The target is a 2'-5' RNA ligase from Comamonadaceae.

Target sequence: MAARRQLLIGLFPTREVQAKIETHRKEWLWPRGCSFPPLERLHLTLQYLDDQQEDAEQRLRAALAEVSTQPLELTLDRSCTWPNNVSVMQLSEHEGLRRLQRDITHVLLRAGFPLLVHVWTPHITIARHSEHAAGPTLRTPIRWTATEFRLVRSHFTSPFRHELLGSYPLH

Starting nanobody, numbered sequentially along the chain: QVQLVESGGGLVQAGGSLRLSCAASGIISFIYSVAWYRQDPGKQRALVARIDRDDKIKYDDSVKGRFTISRDNAKNTVHLQMNSLKPEDTAVYYCNANVDFGPPAYWGQGTQVTVSS

Computed backbone of the complex, before any changes:
Amino acid sequence: MAARRQLLIGLFPTREVQAKIETHRKEWLWPRGCSFPPLERLHLTLQYLDDQQEDAEQRLRAALAEVSTQPLELTLDRSCTWPNNVSVMQLSEHEGLRRLQRDITHVLLRAGFPLLVHVWTPHITIARHSEHAAGPTLRTPIRWTATEFRLVRSHFTSPFRHELLGSYPLH
Amino acid sequence: QVQLVESGGGLVQAGGSLRLSCAASGIISFIYSVAWYRQDPGKQRALVARIDRDDKIKYDDSVKGRFTISRDNAKNTVHLQMNSLKPEDTAVYYCNANVDFGPPAYWGQGTQVTVSS
């Protein structure tokens, strides 16, 4: 059903942004049984891949190095709980972010990596198993300057961890 | 897309057993949780059992000790072993899967479980 390791390409908020997200998350009334990603694991996913053997991983890294996109000025402006019982921070529309996601998808396809075809909805997950959770209106939009994207291996172990495989500056 | 097919429902006498199966296909590599829900007429679906990608399990209190959720990764299937069935277990049971890349949850079509007294 699910592999114990998976690759994630994403934007990771700075410690300042993490703290602002945490302040908002603490204002919610959470149902019992929720799980909360720790601040250092908060992220905006751009793409997922199955884990790769070393040769394919090197090809993946080379493909991602081809991406050229300016730094992004992102705004987290609202939050909600989705039908899949995940509570998320949502972003104002950002053309540059959509372009970055498309460019990453394009270089991966060109490098021969099979990708999931799905509707991509940019978000940062702040809770799982949060059925019916509702939070307050986000009082102040959270601004976030993204200056790199990362390639990370997720280890679905106890404890769960991220392994940084590469960082790709935005110019 | 994730497709879910339930099987194993039916009619059974109280005290009996059933084994429900949920077979998953499509983009299944990114499923982070699979669950069984039940639905009574006129009510919202209620969680019966859930198994997460890291094998953390949750049961509704009413089924603890009687039902067991398990995963067969080779067959991409999640099972619900239902023992010591009671008439109040009668419901339509739905398989549910959630993935890591967006809002949609995926649901099977449901399977009827009927427990006669």
């Amino acid at each position: 059903m699910a592999a114990r390791r998976q690759l994630l390409i994403g934007l990771f908020p700075t410690r300042e942004v993490q703290a602002k997200i945490e302040t908002h998350r603490k204002e919610w009334l959470w149902p019992r049984g929720c799980s909360f990603p720790p601040l250092e694991r908060l992220h905006l996913t751009l793409q997922y891949l199955d884990d790769q053997q070393e040769d394919a991983e090197q090809r993946l890294r080379a493909a991602l190095a081809e991406v050229s996109t300016q730094p992004l000025e992102l705004t987290l402006d609202r939050s909600c709980t989705w039908p899949n019982n995940v509570s998320v921070m949502q972003l104002s529309e950002h053309e540059g972010l959509r372009r970055l996601q498309r460019d990453i998808t394009h270089v991966l396809l060109r490098a021969g990596f099979p990708l999931l075809v799905h509707v991509w909805t940019p978000h940062i997950t702040i809770a799982r198993h949060s059925e019916h959770a509702a939070g307050p209106t986000l009082r102040t939009p959270i601004r976030w300057t993204a200056t790199e994207f990362r390639l990370v291996r997720s280890h679905f172990t106890s404890p769960f961890r991220h392994e940084l495989l590469g960082s790709y500056p935005l110019h | 897309q994730v497709q879910l097919v339930e099987s194993g429902g039916g009619l059974v006498q109280a005290g009996g057993s059933l084994r429900l199966s949920c077979a998953a296909s499509g983009i299944i590599s990114f499923i982070y949780s699979v669950a069984w829900y039940r639905q009574d007429p006129g009510k919202q679906r209620a969680l019966v059992a859930r198994i997460d990608r890291d094998d953390k399990i949750k049961y509704d209190d009413s089924v603890k000790g009687r039902f067991t959720i398990s995963r067969d990764n080779a067959k991409n299937t999640v099972h619900l072993q239902m023992n010591s069935l009671k008439p109040e277990d009668t419901a339509v049971y739905y398989c549910n899967a959630n993935v890591d890349f967006g809002p949609p949850a995926y649901w099977g079509q449901g399977t009827q479980v009927t427990v006669s007294s």

Every structure and outcome described here comes from computational prediction, and none has been measured in the laboratory.

## Arg53→Leu

The mutation Arg53→Leu, in the binder's CDR2, is predicted to be harmful. Arginine rests against the target's Ala2 and Phe156 and hydrogen-bonds to the backbone of Ala3. Leucine keeps Phe156 and meets Arg4, but its side chain cannot form that bond, which may explain why the binder shifts. Arg53 stays.

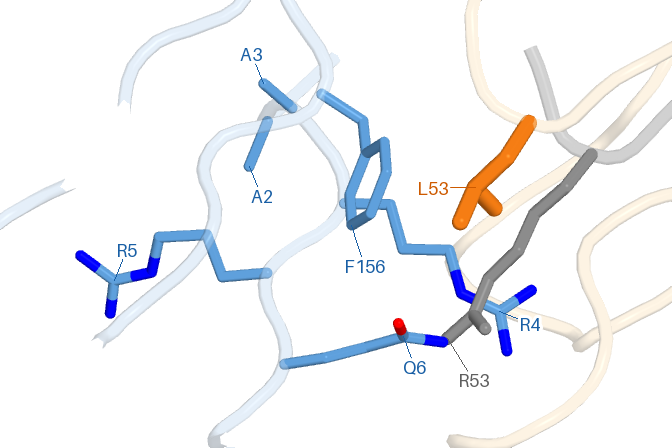
Arg53→Leu near target Ala2, Ala3, Arg4 and Phe156, with the old side chain gray, the new one orange and target residues blue. Dashes in these pictures mark polar contacts in a single prediction; some don't hold up in repeat predictions, and the text doesn't count them.

## Arg53→Val and Phe101→Gly

Combining Arg53→Val with Phe101→Gly in CDR3 ranks far lower, and no reliable pose emerges. The variant removes both the arginine and an aromatic ring that lies against the target's Tyr48, Leu116 and His118. Their effects cannot be separated, and neither mutation is kept.

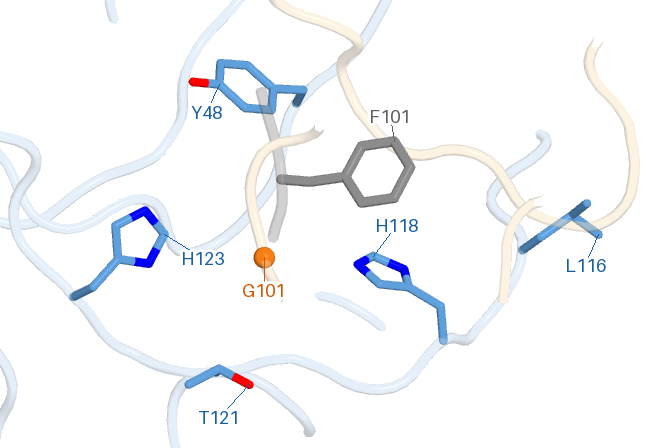
Phe101→Gly beside target Tyr48, Leu116 and His118.

## Arg50→His

For Arg50→His in CDR2, the predicted effect is strongly negative. Arginine lies against the target's His129 and hydrogen-bonds to it, whereas the variant cannot be placed with confidence. Histidine is shorter and mostly uncharged, so it may fail to reach this loop. Arginine is retained.

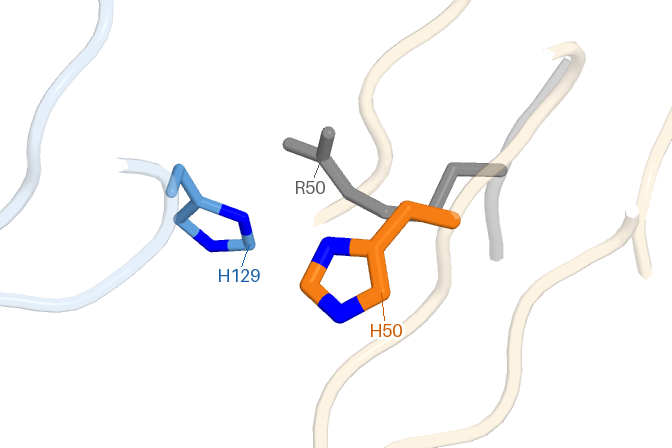
Arg50→His beside target His129.

## Phe101→Asp and Gly102→Asp

Together, Phe101→Asp and Gly102→Asp are predicted to be severely damaging, leaving the pose uncertain. Originally the ring contacts the target's Tyr48, Leu116 and His118, while the glycine backbone bonds to Asn84. Adjacent carboxylates could be costly to bury here, or could distort CDR3. The pair is discarded.

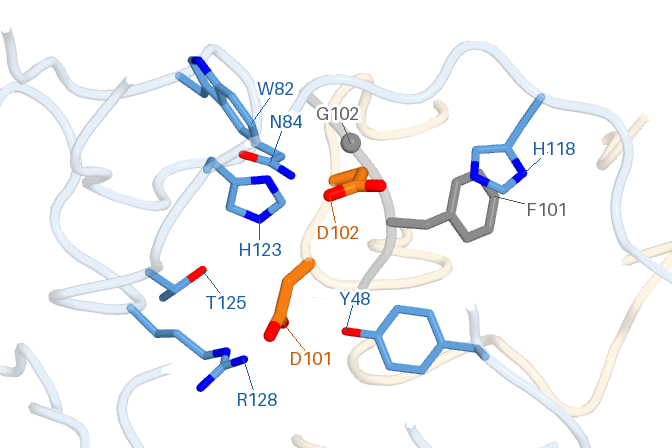
Phe101→Asp and Gly102→Asp laid onto the earlier design's pose, near target Tyr48, Trp82, Asn84 and His118.

## Asp55→Tyr and Asn98→Ser

A variant carrying Asp55→Tyr in CDR2 and Asn98→Ser in CDR3 ranks far lower, with no dependable pose. Tyrosine cannot reproduce the aspartate's salt bridge to the target's Arg4, and serine has less reach than the asparagine that touches target Asn84. Either change could be responsible, and the starting design stands.

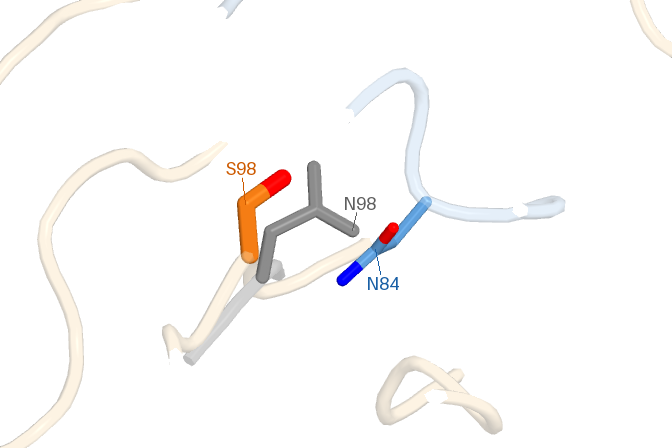
Asn98→Ser beside target Asn84.

## Asp54→Gln

Asp54→Gln, in CDR2, is predicted to be helpful. Aspartate only grazes the target's Arg4, whereas glutamine settles against Phe156, Thr157 and Phe160 and hydrogen-bonds to the Thr157 backbone. A longer, neutral side chain probably suits this aromatic loop better than a short, charged one. Hydrogen bonds also rearrange elsewhere, and this variant becomes the best design so far.

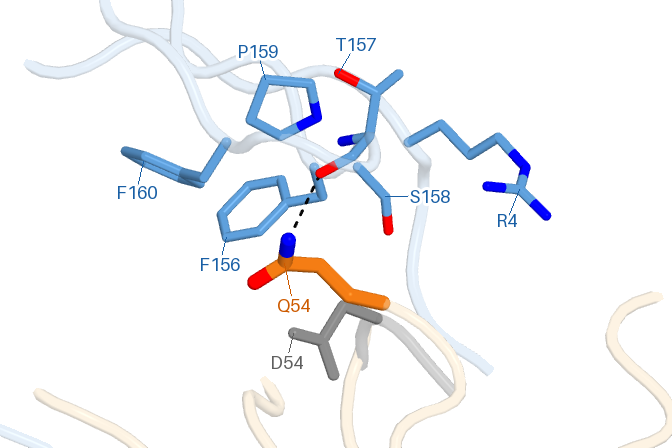
Asp54→Gln with target Arg4, Phe156, Thr157 and Phe160.

## Tyr32→Phe

The CDR1 mutation Tyr32→Phe ranks higher and is carried forward. In the preceding design, tyrosine leans on the target's Arg128, and phenylalanine extends this contact to Val86 and His129. Removing the hydroxyl plausibly lets the ring sit more closely against these residues without burying a polar group.

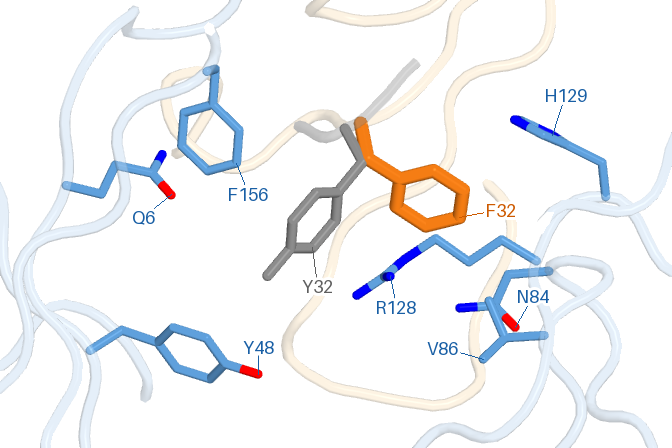
Tyr32→Phe among target Val86, Arg128 and His129.

## Gln54→Leu

Gln54→Leu is predicted to be harmless, ranking about level with the best design so far. Leucine preserves the packing against the target's Phe156 and Thr157 but loses the hydrogen bond to the Thr157 backbone. This suggests that covering the loop with a neutral side chain matters more than that bond. Glutamine remains in place.

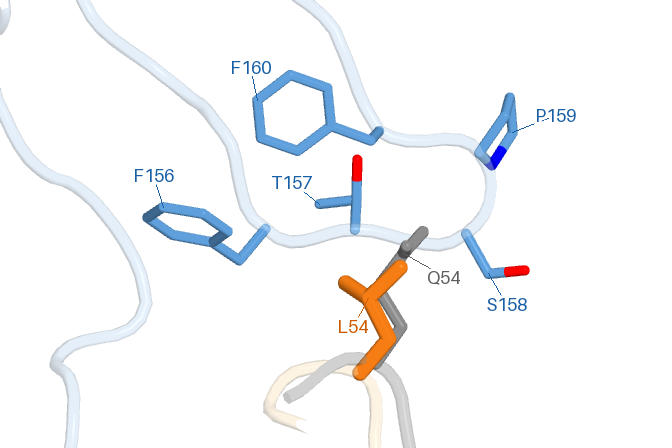
Gln54→Leu against target Phe156 and Thr157.

## Phe30→Leu and Phe101→Gly

Pairing Phe30→Leu in CDR1 with Phe101→Gly has a positive predicted effect, and both mutations are adopted. Leucine retains the target's Tyr48 and Leu116 while releasing Gln6 and Leu49. Glycine gives up the ring's packing on Tyr48 and Val117 and merely brushes the nearby surface.

These lost contacts do not explain the gain, although two rings around target Tyr48 may have been crowded. Neither mutation can be credited alone. The result does show that Gly101, which fared badly alongside Val53, is acceptable in another setting.

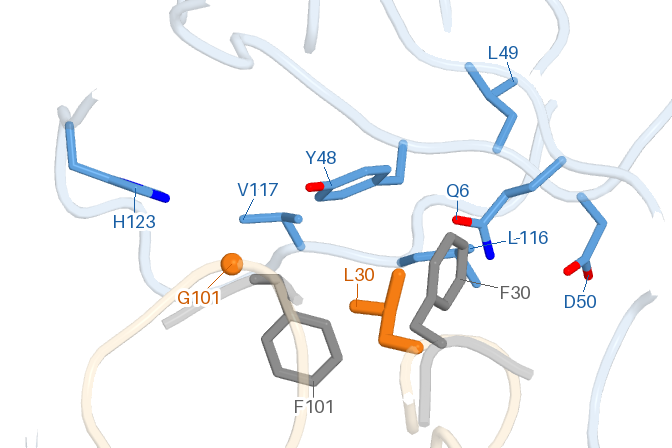
Phe30→Leu and Phe101→Gly around target Tyr48, Leu116 and Val117.

## Ser33→Leu

Ser33→Leu, in CDR1, is predicted to be very harmful and is not kept. Serine makes only glancing contact with the target's His129. Leucine instead meets Asn84 in a shifted pose, in which binder Phe32 and Arg50 both lose His129. The likely reason is that the original arrangement has too little room for the larger side chain.

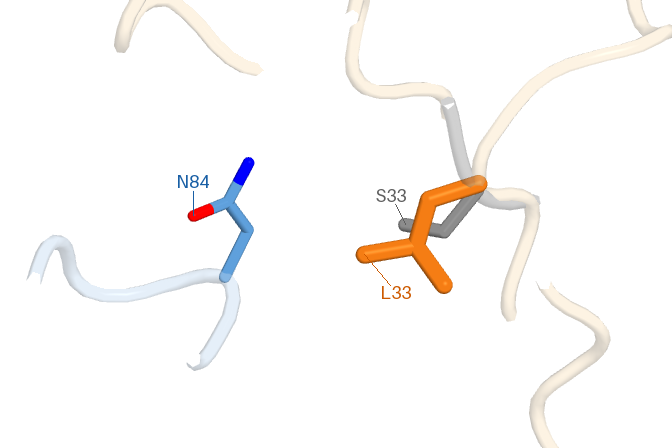
Ser33→Leu near target Asn84, with the old binder laid onto the new pose.

## Asn98→Asp

With Asn98→Asp the design ranks lower, so asparagine stays. In the best design so far, it sits against the target's Asn84 and hydrogen-bonds to that residue's backbone, whereas aspartate hardly makes contact. The two are similar in shape, which points to the loss of the amide's hydrogen-bond donor, or to the added charge.

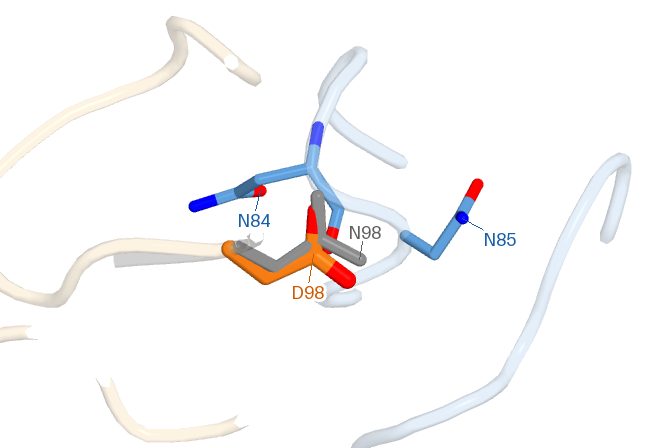
Asn98→Asp beside target Asn84 and Asn85.

## Asp55→Glu and Gly102→Ala

The combination of Asp55→Glu and Gly102→Ala is predicted to be highly damaging. Glutamate turns a marginal contact with the target's Arg4 into a salt bridge, while alanine trades glycine's backbone bond to Asn84 for packing on Trp82 and Thr121. The pose moves, separating binder Phe32 from target Arg128 and His129. The new contacts apparently do not compensate, though the cause cannot be assigned to one mutation. Both are dropped.

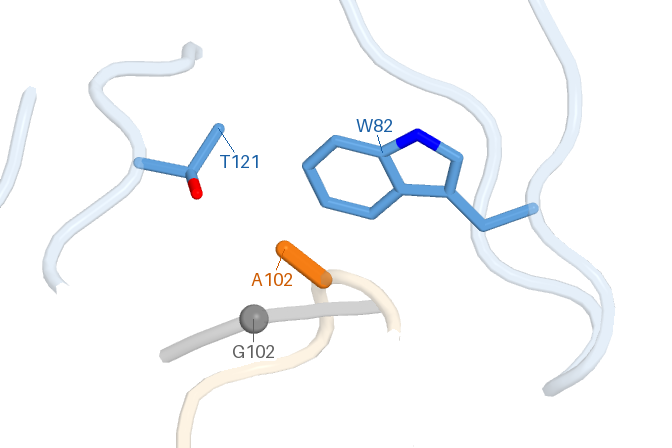
Gly102→Ala near target Trp82 and Thr121.

## Arg53→Gln

Arg53→Gln ranks lower and is set aside. Arginine now contacts the target's Phe156 while lying close to the like charge of Arg128. Glutamine removes that repulsion, keeps Phe156 and hydrogen-bonds to Arg4, so the local contacts do not explain the decline. However, the binder's framework loses bonds to target Met1 and Ala2, suggesting that arginine helps position the binder against the target's N-terminus.

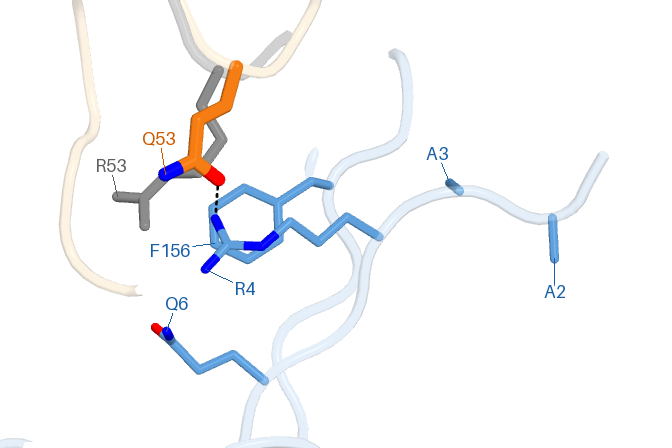
Arg53→Gln with target Ala2, Arg4 and Phe156.

## Leu30→Arg and Asp100→Glu

The predicted effect of Leu30→Arg together with Asp100→Glu in CDR3 is negative. Arginine keeps the target's Tyr48 but loses the hydrophobic contact with Leu116. Glutamate, like aspartate, touches Tyr48 and forms a salt bridge with Arg128. Position 30 is therefore the likelier cause, though it is not tested alone, and neither mutation is retained.

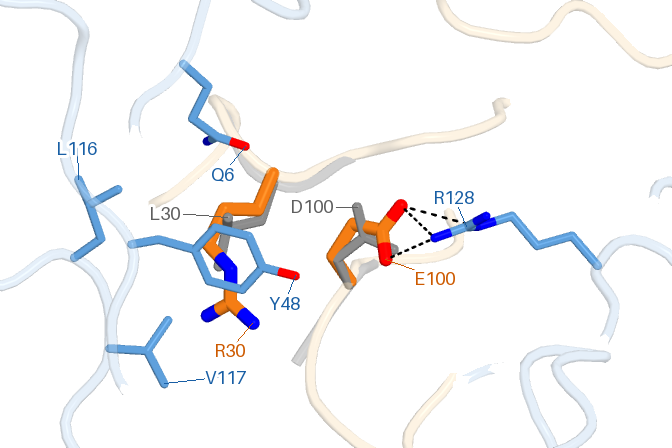
Leu30→Arg and Asp100→Glu near target Tyr48, Leu116 and Arg128.

## Gly101→Arg

Gly101→Arg is predicted to be harmful. Glycine skims the target's Tyr48, Val119, Thr121 and His123, whereas arginine rests on Val117. The added contact brings no net benefit, perhaps because a long, charged side chain is poorly suited to this partly hydrophobic surface. Glycine is kept.

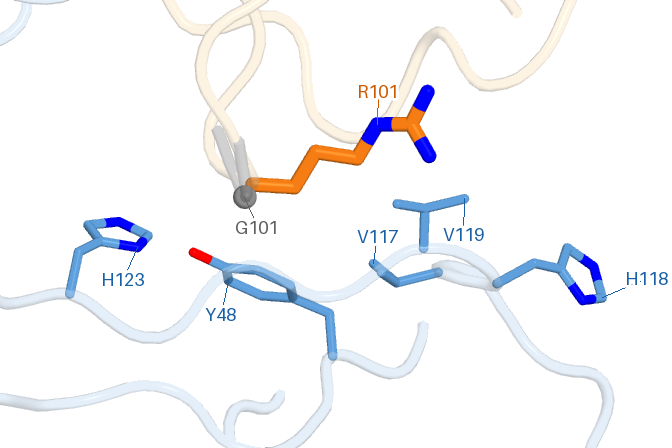
Gly101→Arg near target Tyr48, Val117, Val119 and His123.

## Phe32→Thr and Asp52→Ser

Introducing Phe32→Thr with Asp52→Ser in CDR2 makes the design rank far lower, and it is not carried forward. The ring's packing against the target's Val86, Arg128 and His129 shrinks to a faint contact with Arg128. Position 52 loses only a marginal contact with His129. Removal of the ring is the more plausible cause, although the pairing leaves this unproven.

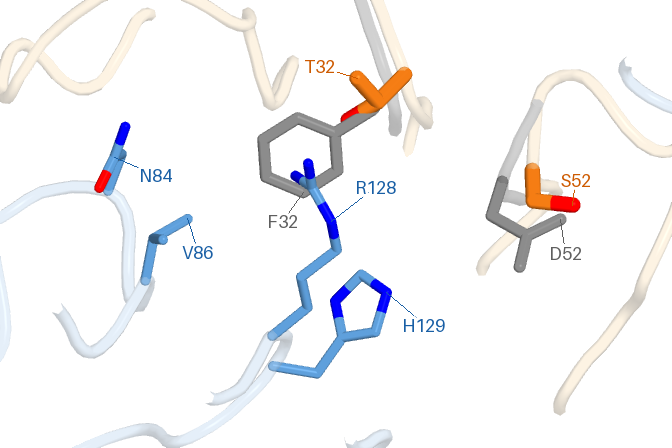
Phe32→Thr and Asp52→Ser near target Val86, Arg128 and His129.

## Gly102→Arg

On its own, Gly102→Arg is predicted to be severely damaging. Glycine's backbone bond to the target's Asn84 disappears, and arginine finds no stable partner. Binder Asn98 also loses its bond to Asn84, and Ala105 its packing there. CDR3 probably needs glycine's small size or backbone freedom to follow this loop, consistent with the aspartate and alanine variants. Gly102 stays.

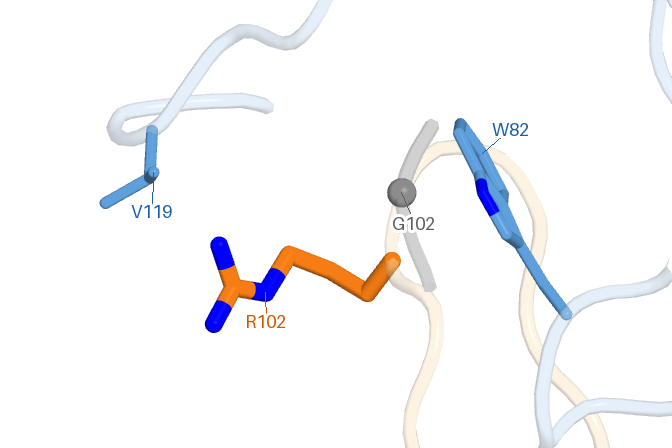
Gly102→Arg near target Trp82 and Val119.

## Ile28→Val

The CDR1 mutation Ile28→Val is predicted to be tolerated, leaving the ranking essentially unchanged. Both side chains only brush the target's Met1, so removing one carbon probably matters little. Isoleucine is retained.

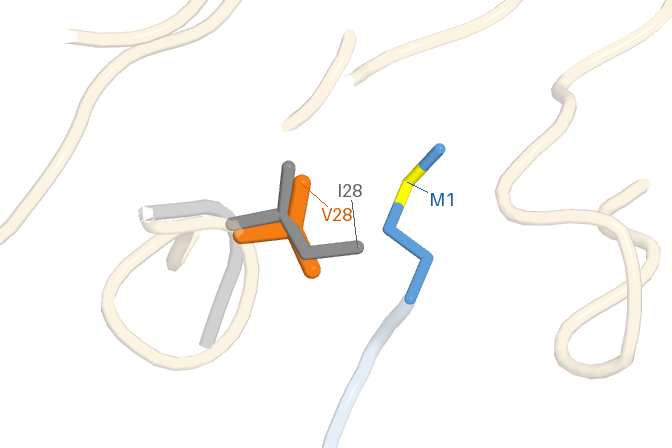
Ile28→Val beside target Met1.

## What the predictions favor

The best design overall carries Phe30→Leu, Tyr32→Phe, Asp54→Gln and Phe101→Gly. It ranks far higher than the starting nanobody, and its interface is predicted with confidence.

Final sequence: QVQLVESGGGLVQAGGSLRLSCAASGIISLIFSVAWYRQDPGKQRALVARIDRQDKIKYDDSVKGRFTISRDNAKNTVHLQMNSLKPEDTAVYYCNANVDGGPPAYWGQGTQVTVSS

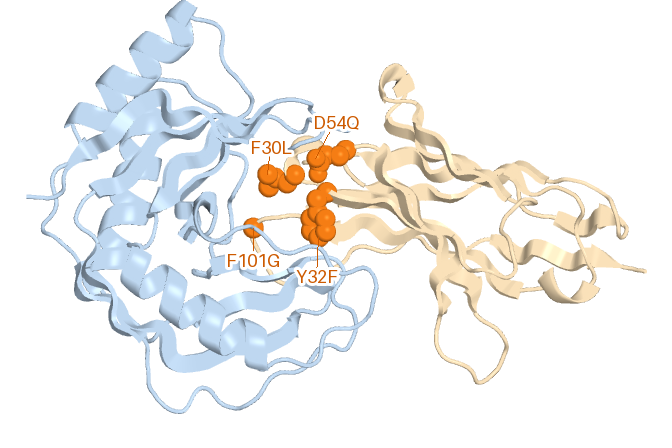
The whole final complex, with the target pale blue, the binder pale orange and the side chains that differ from the start shown as orange spheres.

The predictions favor a binder that holds the target's Arg128 and His129 from several sides, using an aromatic ring without a hydroxyl at position 32, arginine at 50 and an acidic side chain at 100. Against target Asn84, they favor a neutral amide at 98 and glycine at 102, within a CDR3 that bonds through its backbone. Near target Tyr48 and Leu116, the preferred pairing is leucine at 30 with glycine at 101.

The target's Phe156 loop is best served by arginine at 53 and a neutral side chain at 54, where glutamine and leucine do about equally well. Binder framework residues Arg71, Asn73, Asn76 and Val78 also contact the target's Met1, although no variant tests them directly.

The changes to avoid, by these predictions, are bulk at 33, any side chain tried at 102, charge at 98 or 101, and the shorter replacements for Arg50 and Arg53. An added contact or salt bridge is not favored when it comes with a pose that pulls the binder away from the target's His129.